# Side-chain changes in a minibinder against a Paenibacillus DUF3219 protein

The starting design is a 92-residue minibinder that lies along a β-strand of its target, a DUF3219 domain-containing protein from Paenibacillus. All structures and binding effects described here are computed, and none is an experimental result.

Target sequence: MTHSDTPVLIRLGDLEIQATQYEDKLFSPSGNSSEPERKWISFDFVITGGQEYHDVTTLLYHPTVEVQVPDRQLQFQAAVHNYFTSVPRLEKDSDTVDVHLELIETIPSNG

Starting binder sequence: SNYYEEEREYAALIESKGGDRYLLYMIVRRRKKGTEYVVEIKRFGSEEIEERYVFNKKEALEYLEKLIKDPNIKELGKKNLRRLYKIIKALN

Predicted starting complex, target first:
Amino acid sequence: MTHSDTPVLIRLGDLEIQATQYEDKLFSPSGNSSEPERKWISFDFVITGGQEYHDVTTLLYHPTVEVQVPDRQLQFQAAVHNYFTSVPRLEKDSDTVDVHLELIETIPSNG
Amino acid sequence: SNYYEEEREYAALIESKGGDRYLLYMIVRRRKKGTEYVVEIKRFGSEEIEERYVFNKKEALEYLEKLIKDPNIKELGKKNLRRLYKIIKALN
Repeated sequence: MTHSDTPVLIRLGDLEIQATQYEDKLFSPSGNSSEPERKWISFDFVITGGQEYHDVTTLLYHPTVEVQVPDRQLQFQAAVHNYFTSVPRLEKDSDTVDVHLELIETIPSNG
Repeated sequence: SNYYEEEREYAALIESKGGDRYLLYMIVRRRKKGTEYVVEIKRFGSEEIEERYVFNKKEALEYLEKLIKDPNIKELGKKNLRRLYKIIKALN
């Protein structure tokens, strides 16, 4: 399990994201099963502007996305595991969106 | 005029124990005449609206409570819904 307080660059397909509260680990869905462990990442980021919001929400329509975390030397295909957005109320007329996103490595159906 | 003075959108992933996944959108529209809470439910990966409600604050909170208590919704989705509930409750 890795946690970082400094921003982490994450690439989701063609999108580049500066993430905070970044964590990664190996996820074991059933413990001692014969299933391979899956890479899992969790992070927060801020969307500024309607174009970025559209790009992120369009990403959610894909069954999988390529994830790259260069600082962690991670590259894998993933599906959305968790998603939550909220709008911070720090200043009136803000158009930012706070996003929490978790991605889990997809397992190919045939190896 | 009739336009909304402020509009905020929240989205929460929820999942049934049967494996069906949905995005719940809560759209909060502030006007001089009052605040409207629109809920839209879409299957994950689909633009098609499965359910749509227009609520006042009390109705929106009651709807979220109903989902939080629903035994067929997985805990991760309930965590998202409780987070949303707190946000909506605090708007007043």

The binder's first strand pairs with the target through backbone hydrogen bonds, from Ala11 to target Thr85 and from Leu13 to target Tyr83. Binder Ala12 joins Asn80, Arg83, Leu84 and Ile87 of the binder's second helix around target Phe84.

Each candidate is made from the incumbent, the best design so far, and its changes are dropped unless it improves on that design. Residues belong to the binder unless marked as the target's.

## E7D

Shortening Glu7 in the first strand to aspartate is predicted to weaken binding. Neither residue holds a steady contact with the target. Phe44, in a loop, leaves target Leu60, but nothing at the changed position explains the result.

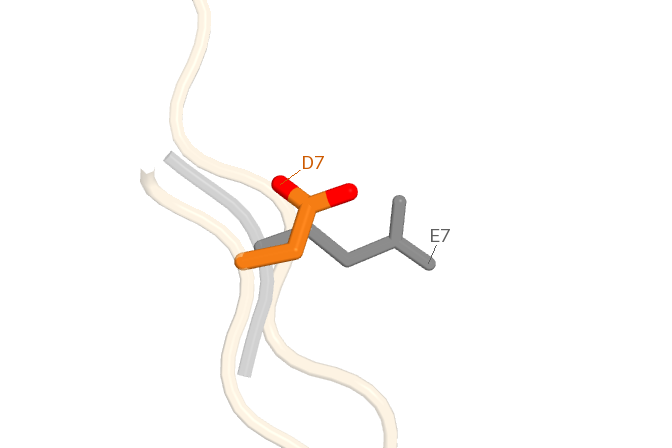
E7D, with the old side chain gray and the new one orange; target residues, blue in close-ups, are too distant to be drawn. In every panel, a dashed line is a polar contact in that particular model; the text goes by what most predictions agree on, which may be fewer bonds.

## N80F

N80F, in the second helix, is predicted to be strongly deleterious. The new ring lies against target Asn82, Phe84 and His100 but cannot make asparagine's hydrogen bond to target Asn82. Binder Leu84 also loses target Phe84, suggesting that the larger group both removes a polar anchor and disturbs its neighbours.

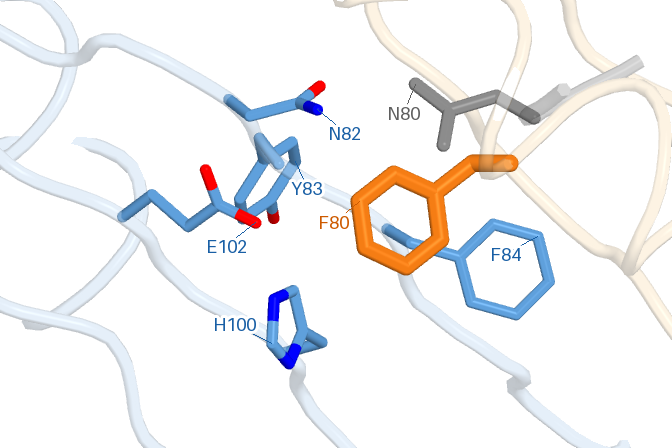
N80F with target Asn82, Tyr83, Phe84, His100 and Glu102.

## R21S

Computed binding goes down with R21S. From the second strand, Arg21 donates a hydrogen bond to the backbone of target Val80. Serine makes no lasting contact, probably because it is too short to span the gap.

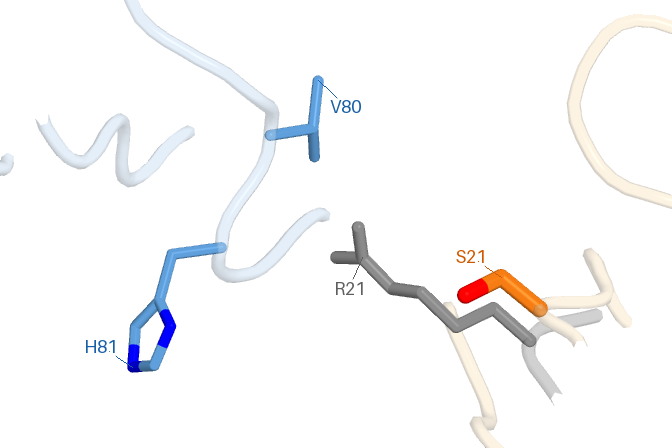
R21S with target Val80 and His81.

## A11V

A11V, in the first strand, is expected to hurt. Valine preserves the contact with target Tyr83 and the hydrogen bonds to target Thr85, while Arg8 comes away from target Val87. The unchanged local contacts leave the cause unclear.

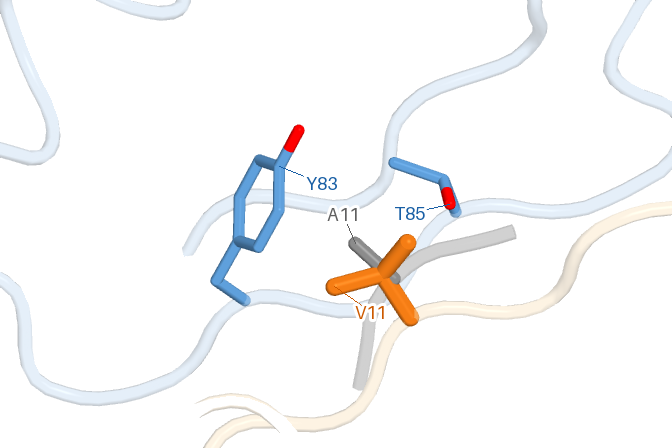
A11V with target Tyr83 and Thr85.

## L84N

With L84N in the second helix, computed binding falls sharply. Leucine rests against target Phe84, whereas asparagine only grazes target Thr85. Ala12 and Leu23 also lose target Phe84 and Tyr83, respectively, so a polar amide here appears to loosen the wider hydrophobic cluster.

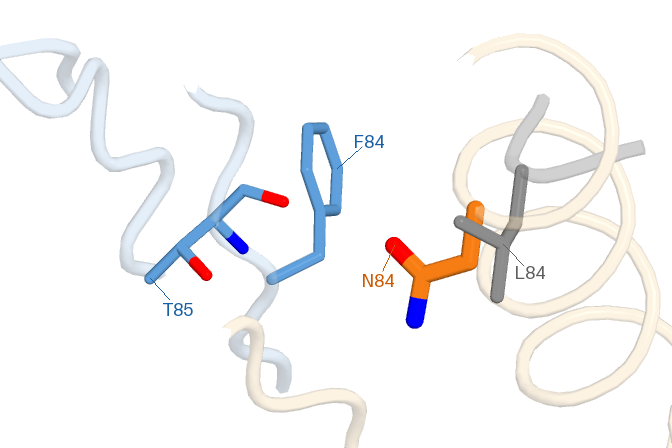
L84N with target Phe84 and Thr85.

## L76S/K79R

The second-helix pair L76S/K79R is predicted to be beneficial, and this candidate becomes the incumbent. Leu76 touches target His81 and Asn82; Ser76 keeps only the latter and adds a backbone hydrogen bond to it. Arg79 forms a salt bridge with target Glu102, where lysine has no stable partner.

Strand pairing also extends to Glu9 and target Val87, while Arg8 hydrogen-bonds to target Ser86 and meets target Pro88. The gain cannot be assigned to either change alone.

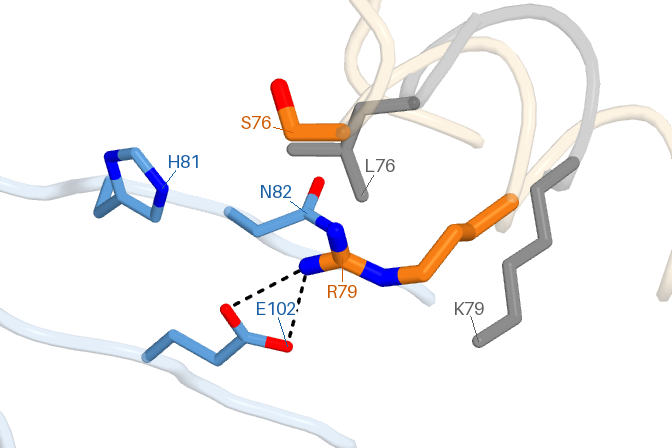
L76S/K79R with target His81, Asn82 and Glu102.

## R21L/N80H

R21L/N80H is predicted to be highly damaging. In the incumbent, Arg21 hydrogen-bonds to the backbone of target Val80, and Asn80 to target Asn82 and the backbone of target Tyr83. Disrupting these bonds is a plausible cause, but the candidate cannot be placed reliably on the target, so its contacts are unknown.

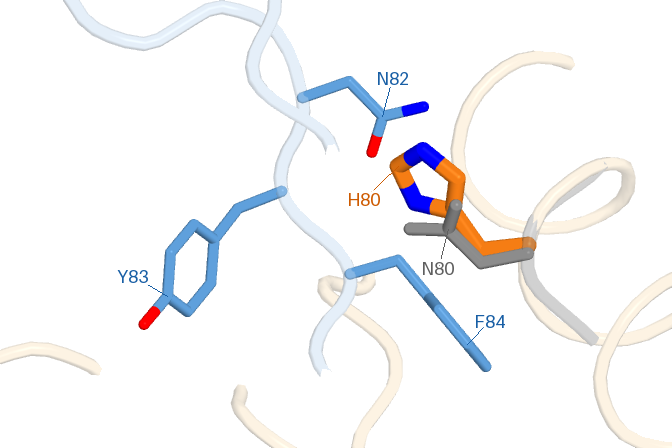
N80H laid onto the earlier design's pose, with target Asn82, Tyr83 and Phe84.

## E7K/L84F

Combining E7K with L84F is predicted to weaken binding greatly. Lys7 loses glutamate's glancing contact with target Pro88 and Arg89. The binder's new phenylalanine still meets target Phe84, but Tyr10 and Ala12 no longer do. Crowding around that ring, repulsion between Lys7 and target Arg89, or both may be responsible.

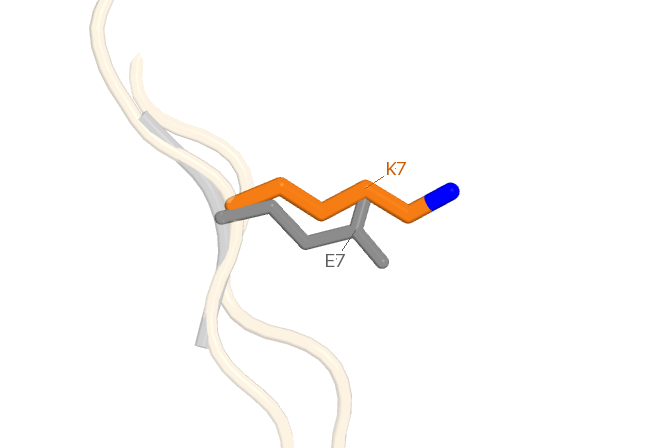
E7K, with the old binder laid onto the new pose and no target residue near enough to draw.

## V54Y/S76Y

Computed binding drops for V54Y/S76Y. Position 54, in the fourth strand, has no steady target contact before or after. Tyr76 leans on target His81 but lacks Ser76's contact and backbone hydrogen bond with target Asn82. That exchange may be the cost, although an indirect effect of Tyr54 remains possible.

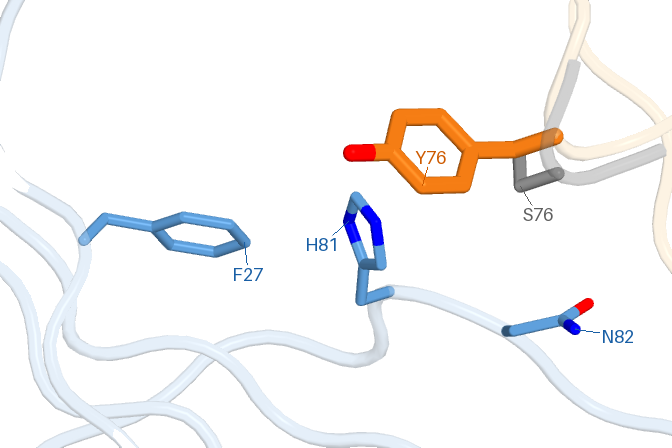
S76Y with target Phe27, His81 and Asn82.

## A12G/L84E

A12G/L84E is predicted to be deleterious. Without alanine's methyl group, Gly12 only brushes target Tyr83 and Phe84. Glu84 still lies against target Phe84, but brings a charge to an aromatic surface. Either change could erode the nonpolar cover of this ring, and Arg8 also loses target Ser86 and Pro88.

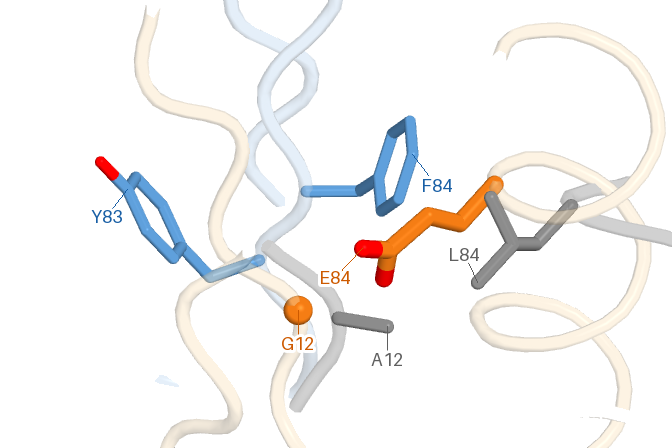
A12G/L84E with target Tyr83 and Phe84.

## E7D on the L76S/K79R background

Made on the current incumbent, E7D is expected to hurt. Glu7 just reaches target Pro88 and Arg89, and aspartate, a methylene shorter, apparently falls short. Neighbouring Arg8 loses target Pro88 as well.

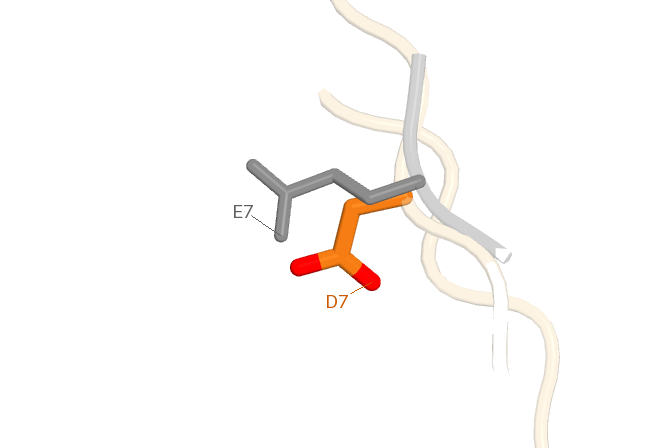
E7D, with the old binder laid onto the new pose and no target residue within drawing range.

## A12M

A12M is predicted to strengthen binding and is carried forward. Like alanine, methionine contacts target Phe84 from the first strand, and its longer, flexible side chain probably covers the ring more fully. Arg83 gains contact with target His100, while Leu13 gives up target Asn82.

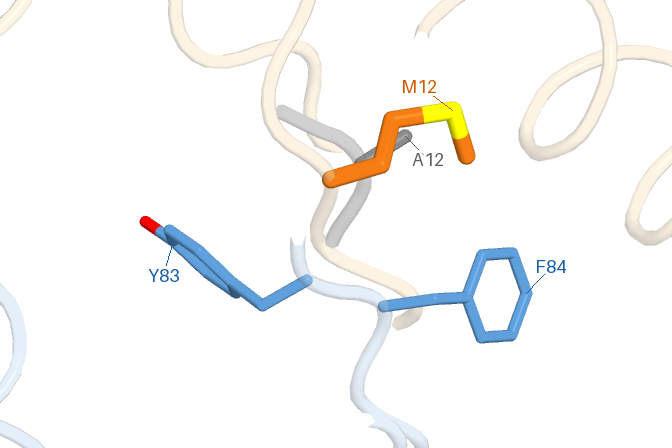
A12M with target Tyr83 and Phe84.

## A11E/N56T

Computed binding goes up with A11E/N56T, which becomes the incumbent. Glu11 retains the backbone pairing with target Thr85 and both lies against and hydrogen-bonds to target Tyr83. Loop position 56 has no steady target contact with either residue. The contacts point toward Glu11, though no candidate separates the changes.

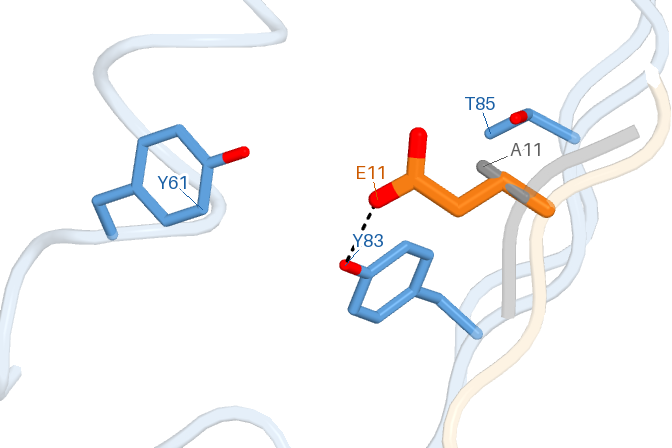
A11E with target Tyr61, Tyr83 and Thr85.

## Y10Q/R79K

Y10Q/R79K is expected to hurt badly. In the first strand, Tyr10 contacts target Phe84 and Ser86, whereas glutamine keeps only the serine. Lys79 retains the positive charge but merely skims target Glu102, without arginine's salt bridge. The binder shifts, bringing Glu6 and Arg8 against target Leu90 and parting Glu7 from target Arg89. Both changes may contribute.

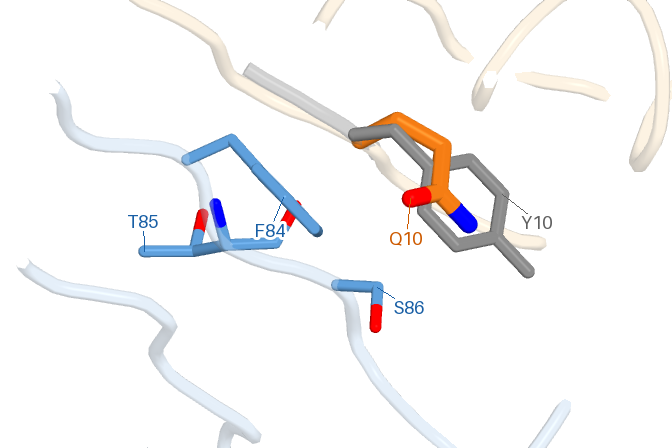
Y10Q with target Phe84, Thr85 and Ser86.

## R83L

Replacing Arg83 in the second helix with leucine is predicted to be damaging. Arginine forms a salt bridge with target Asp44, hydrogen-bonds to target His100, and lies against both that histidine and target Phe84. Leucine keeps only the phenylalanine contact, which suggests that the guanidinium group matters. A new salt bridge from Glu9 to target Arg89 does not make up the loss.

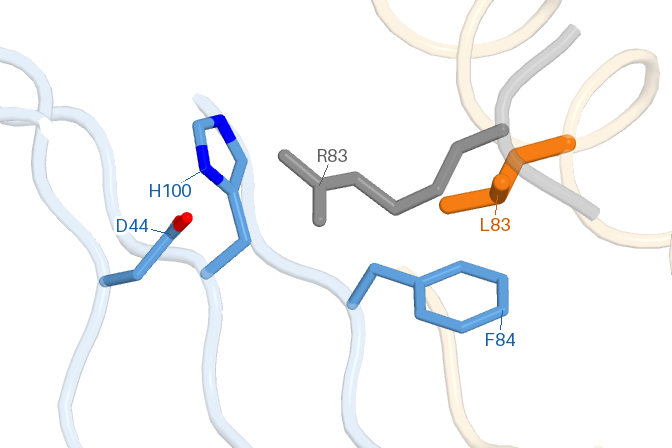
R83L with target Asp44, Phe84 and His100.

## E7Q

E7Q is predicted to be roughly neutral, and the incumbent stays. In this background Glu7 forms a salt bridge with target Arg89, while Gln7 makes a backbone-to-backbone hydrogen bond with that same residue. Taken with the aspartate candidates, this suggests that length matters more than charge here.

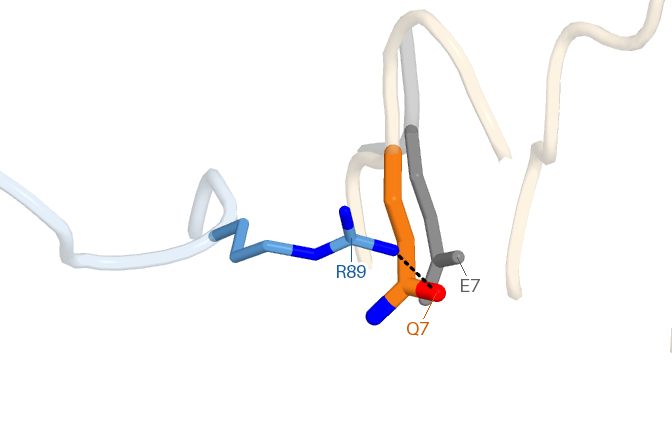
E7Q with target Arg89.

## E11V/R83K

For E11V/R83K, computed binding goes down steeply. Val11 still touches target Tyr83 but cannot hydrogen-bond to it, and the side chains of Leu13 and Leu23 lose contact with that tyrosine. Lys83 keeps target Phe84 but, despite its charge, engages neither target Asp44 nor His100. Polar contacts disappear at both positions, and their separate costs are unknown.

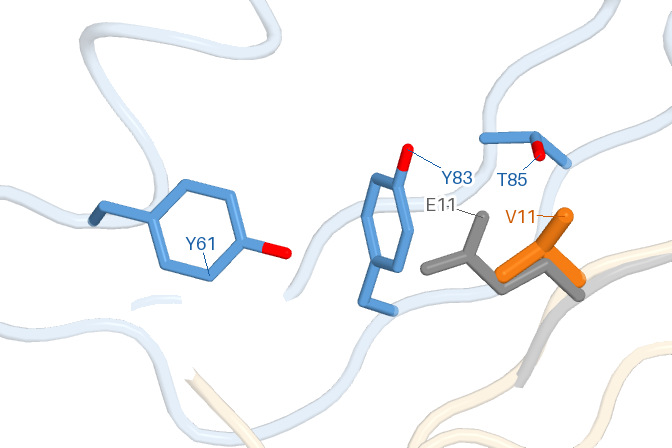
E11V with target Tyr61, Tyr83 and Thr85.

## E7D/L84F

E7D/L84F is predicted to be severely deleterious. Asp7 loses the salt bridge to target Arg89, and Arg8 its hydrogen bond to target Ser86, while the new phenylalanine maintains contact with target Phe84. E7D alone costs less on earlier backgrounds, hinting that the bulkier ring adds a penalty of its own.

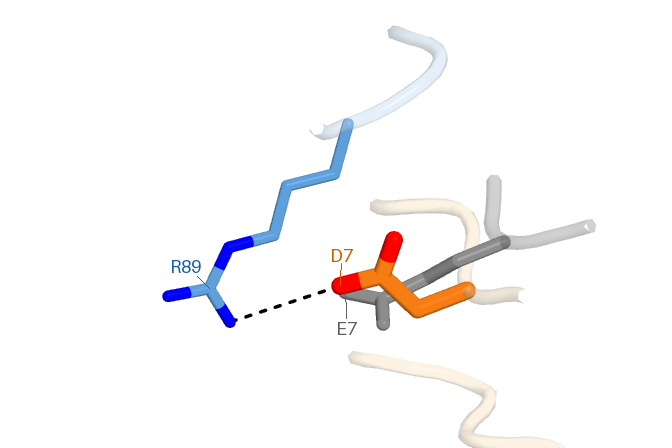
E7D with target Arg89.

## The design carrying A11E/A12M/N56T/L76S/K79R

The best design overall combines A11E/A12M/N56T/L76S/K79R. It is predicted to bind far better than the starting design, and its interface is modelled with confidence.

Final binder sequence: SNYYEEEREYEMLIESKGGDRYLLYMIVRRRKKGTEYVVEIKRFGSEEIEERYVFTKKEALEYLEKLIKDPNIKESGKRNLRRLYKIIKALN

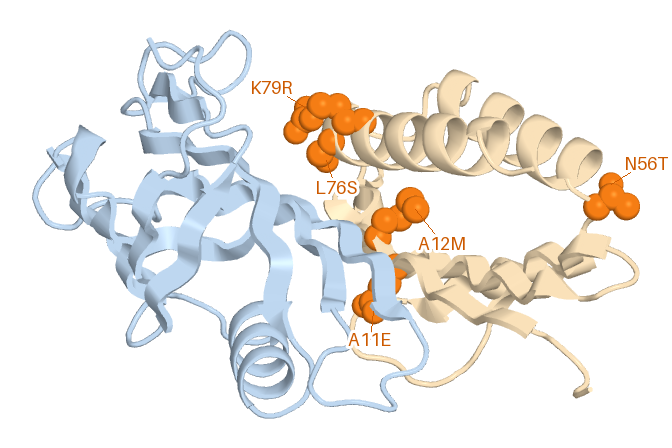
The whole final complex, with the target pale blue, the binder pale orange and side chains that differ from the start as orange spheres.

The predictions favor a binder that pairs its backbone at positions 9, 11 and 13 with target Val87, Thr85 and Tyr83, and surrounds target Phe84 with nonpolar surface. Tyr10, Met12, Leu84 and Ile87 supply that surface, with methionine preferred to alanine at 12 and a medium-sized aliphatic side chain favored at 84.

Around this core, they favor polar side chains of suitable reach: Arg21 for the backbone of target Val80, Asn80 for target Asn82, Arg83 for target Asp44 and His100, and glutamate or glutamine at 7 for target Arg89. Glu11, Ser76 and Arg79 appear to suit target Tyr83, Asn82 and Glu102, respectively, although their support comes from paired changes.

Single changes argue against aspartate at 7, valine at 11, serine at 21, leucine at 83 and, most strongly, phenylalanine at 80 or asparagine at 84. With less certainty, paired changes also disfavor an aromatic or acidic residue at 84, and lysine as a substitute for arginine at 79 or 83.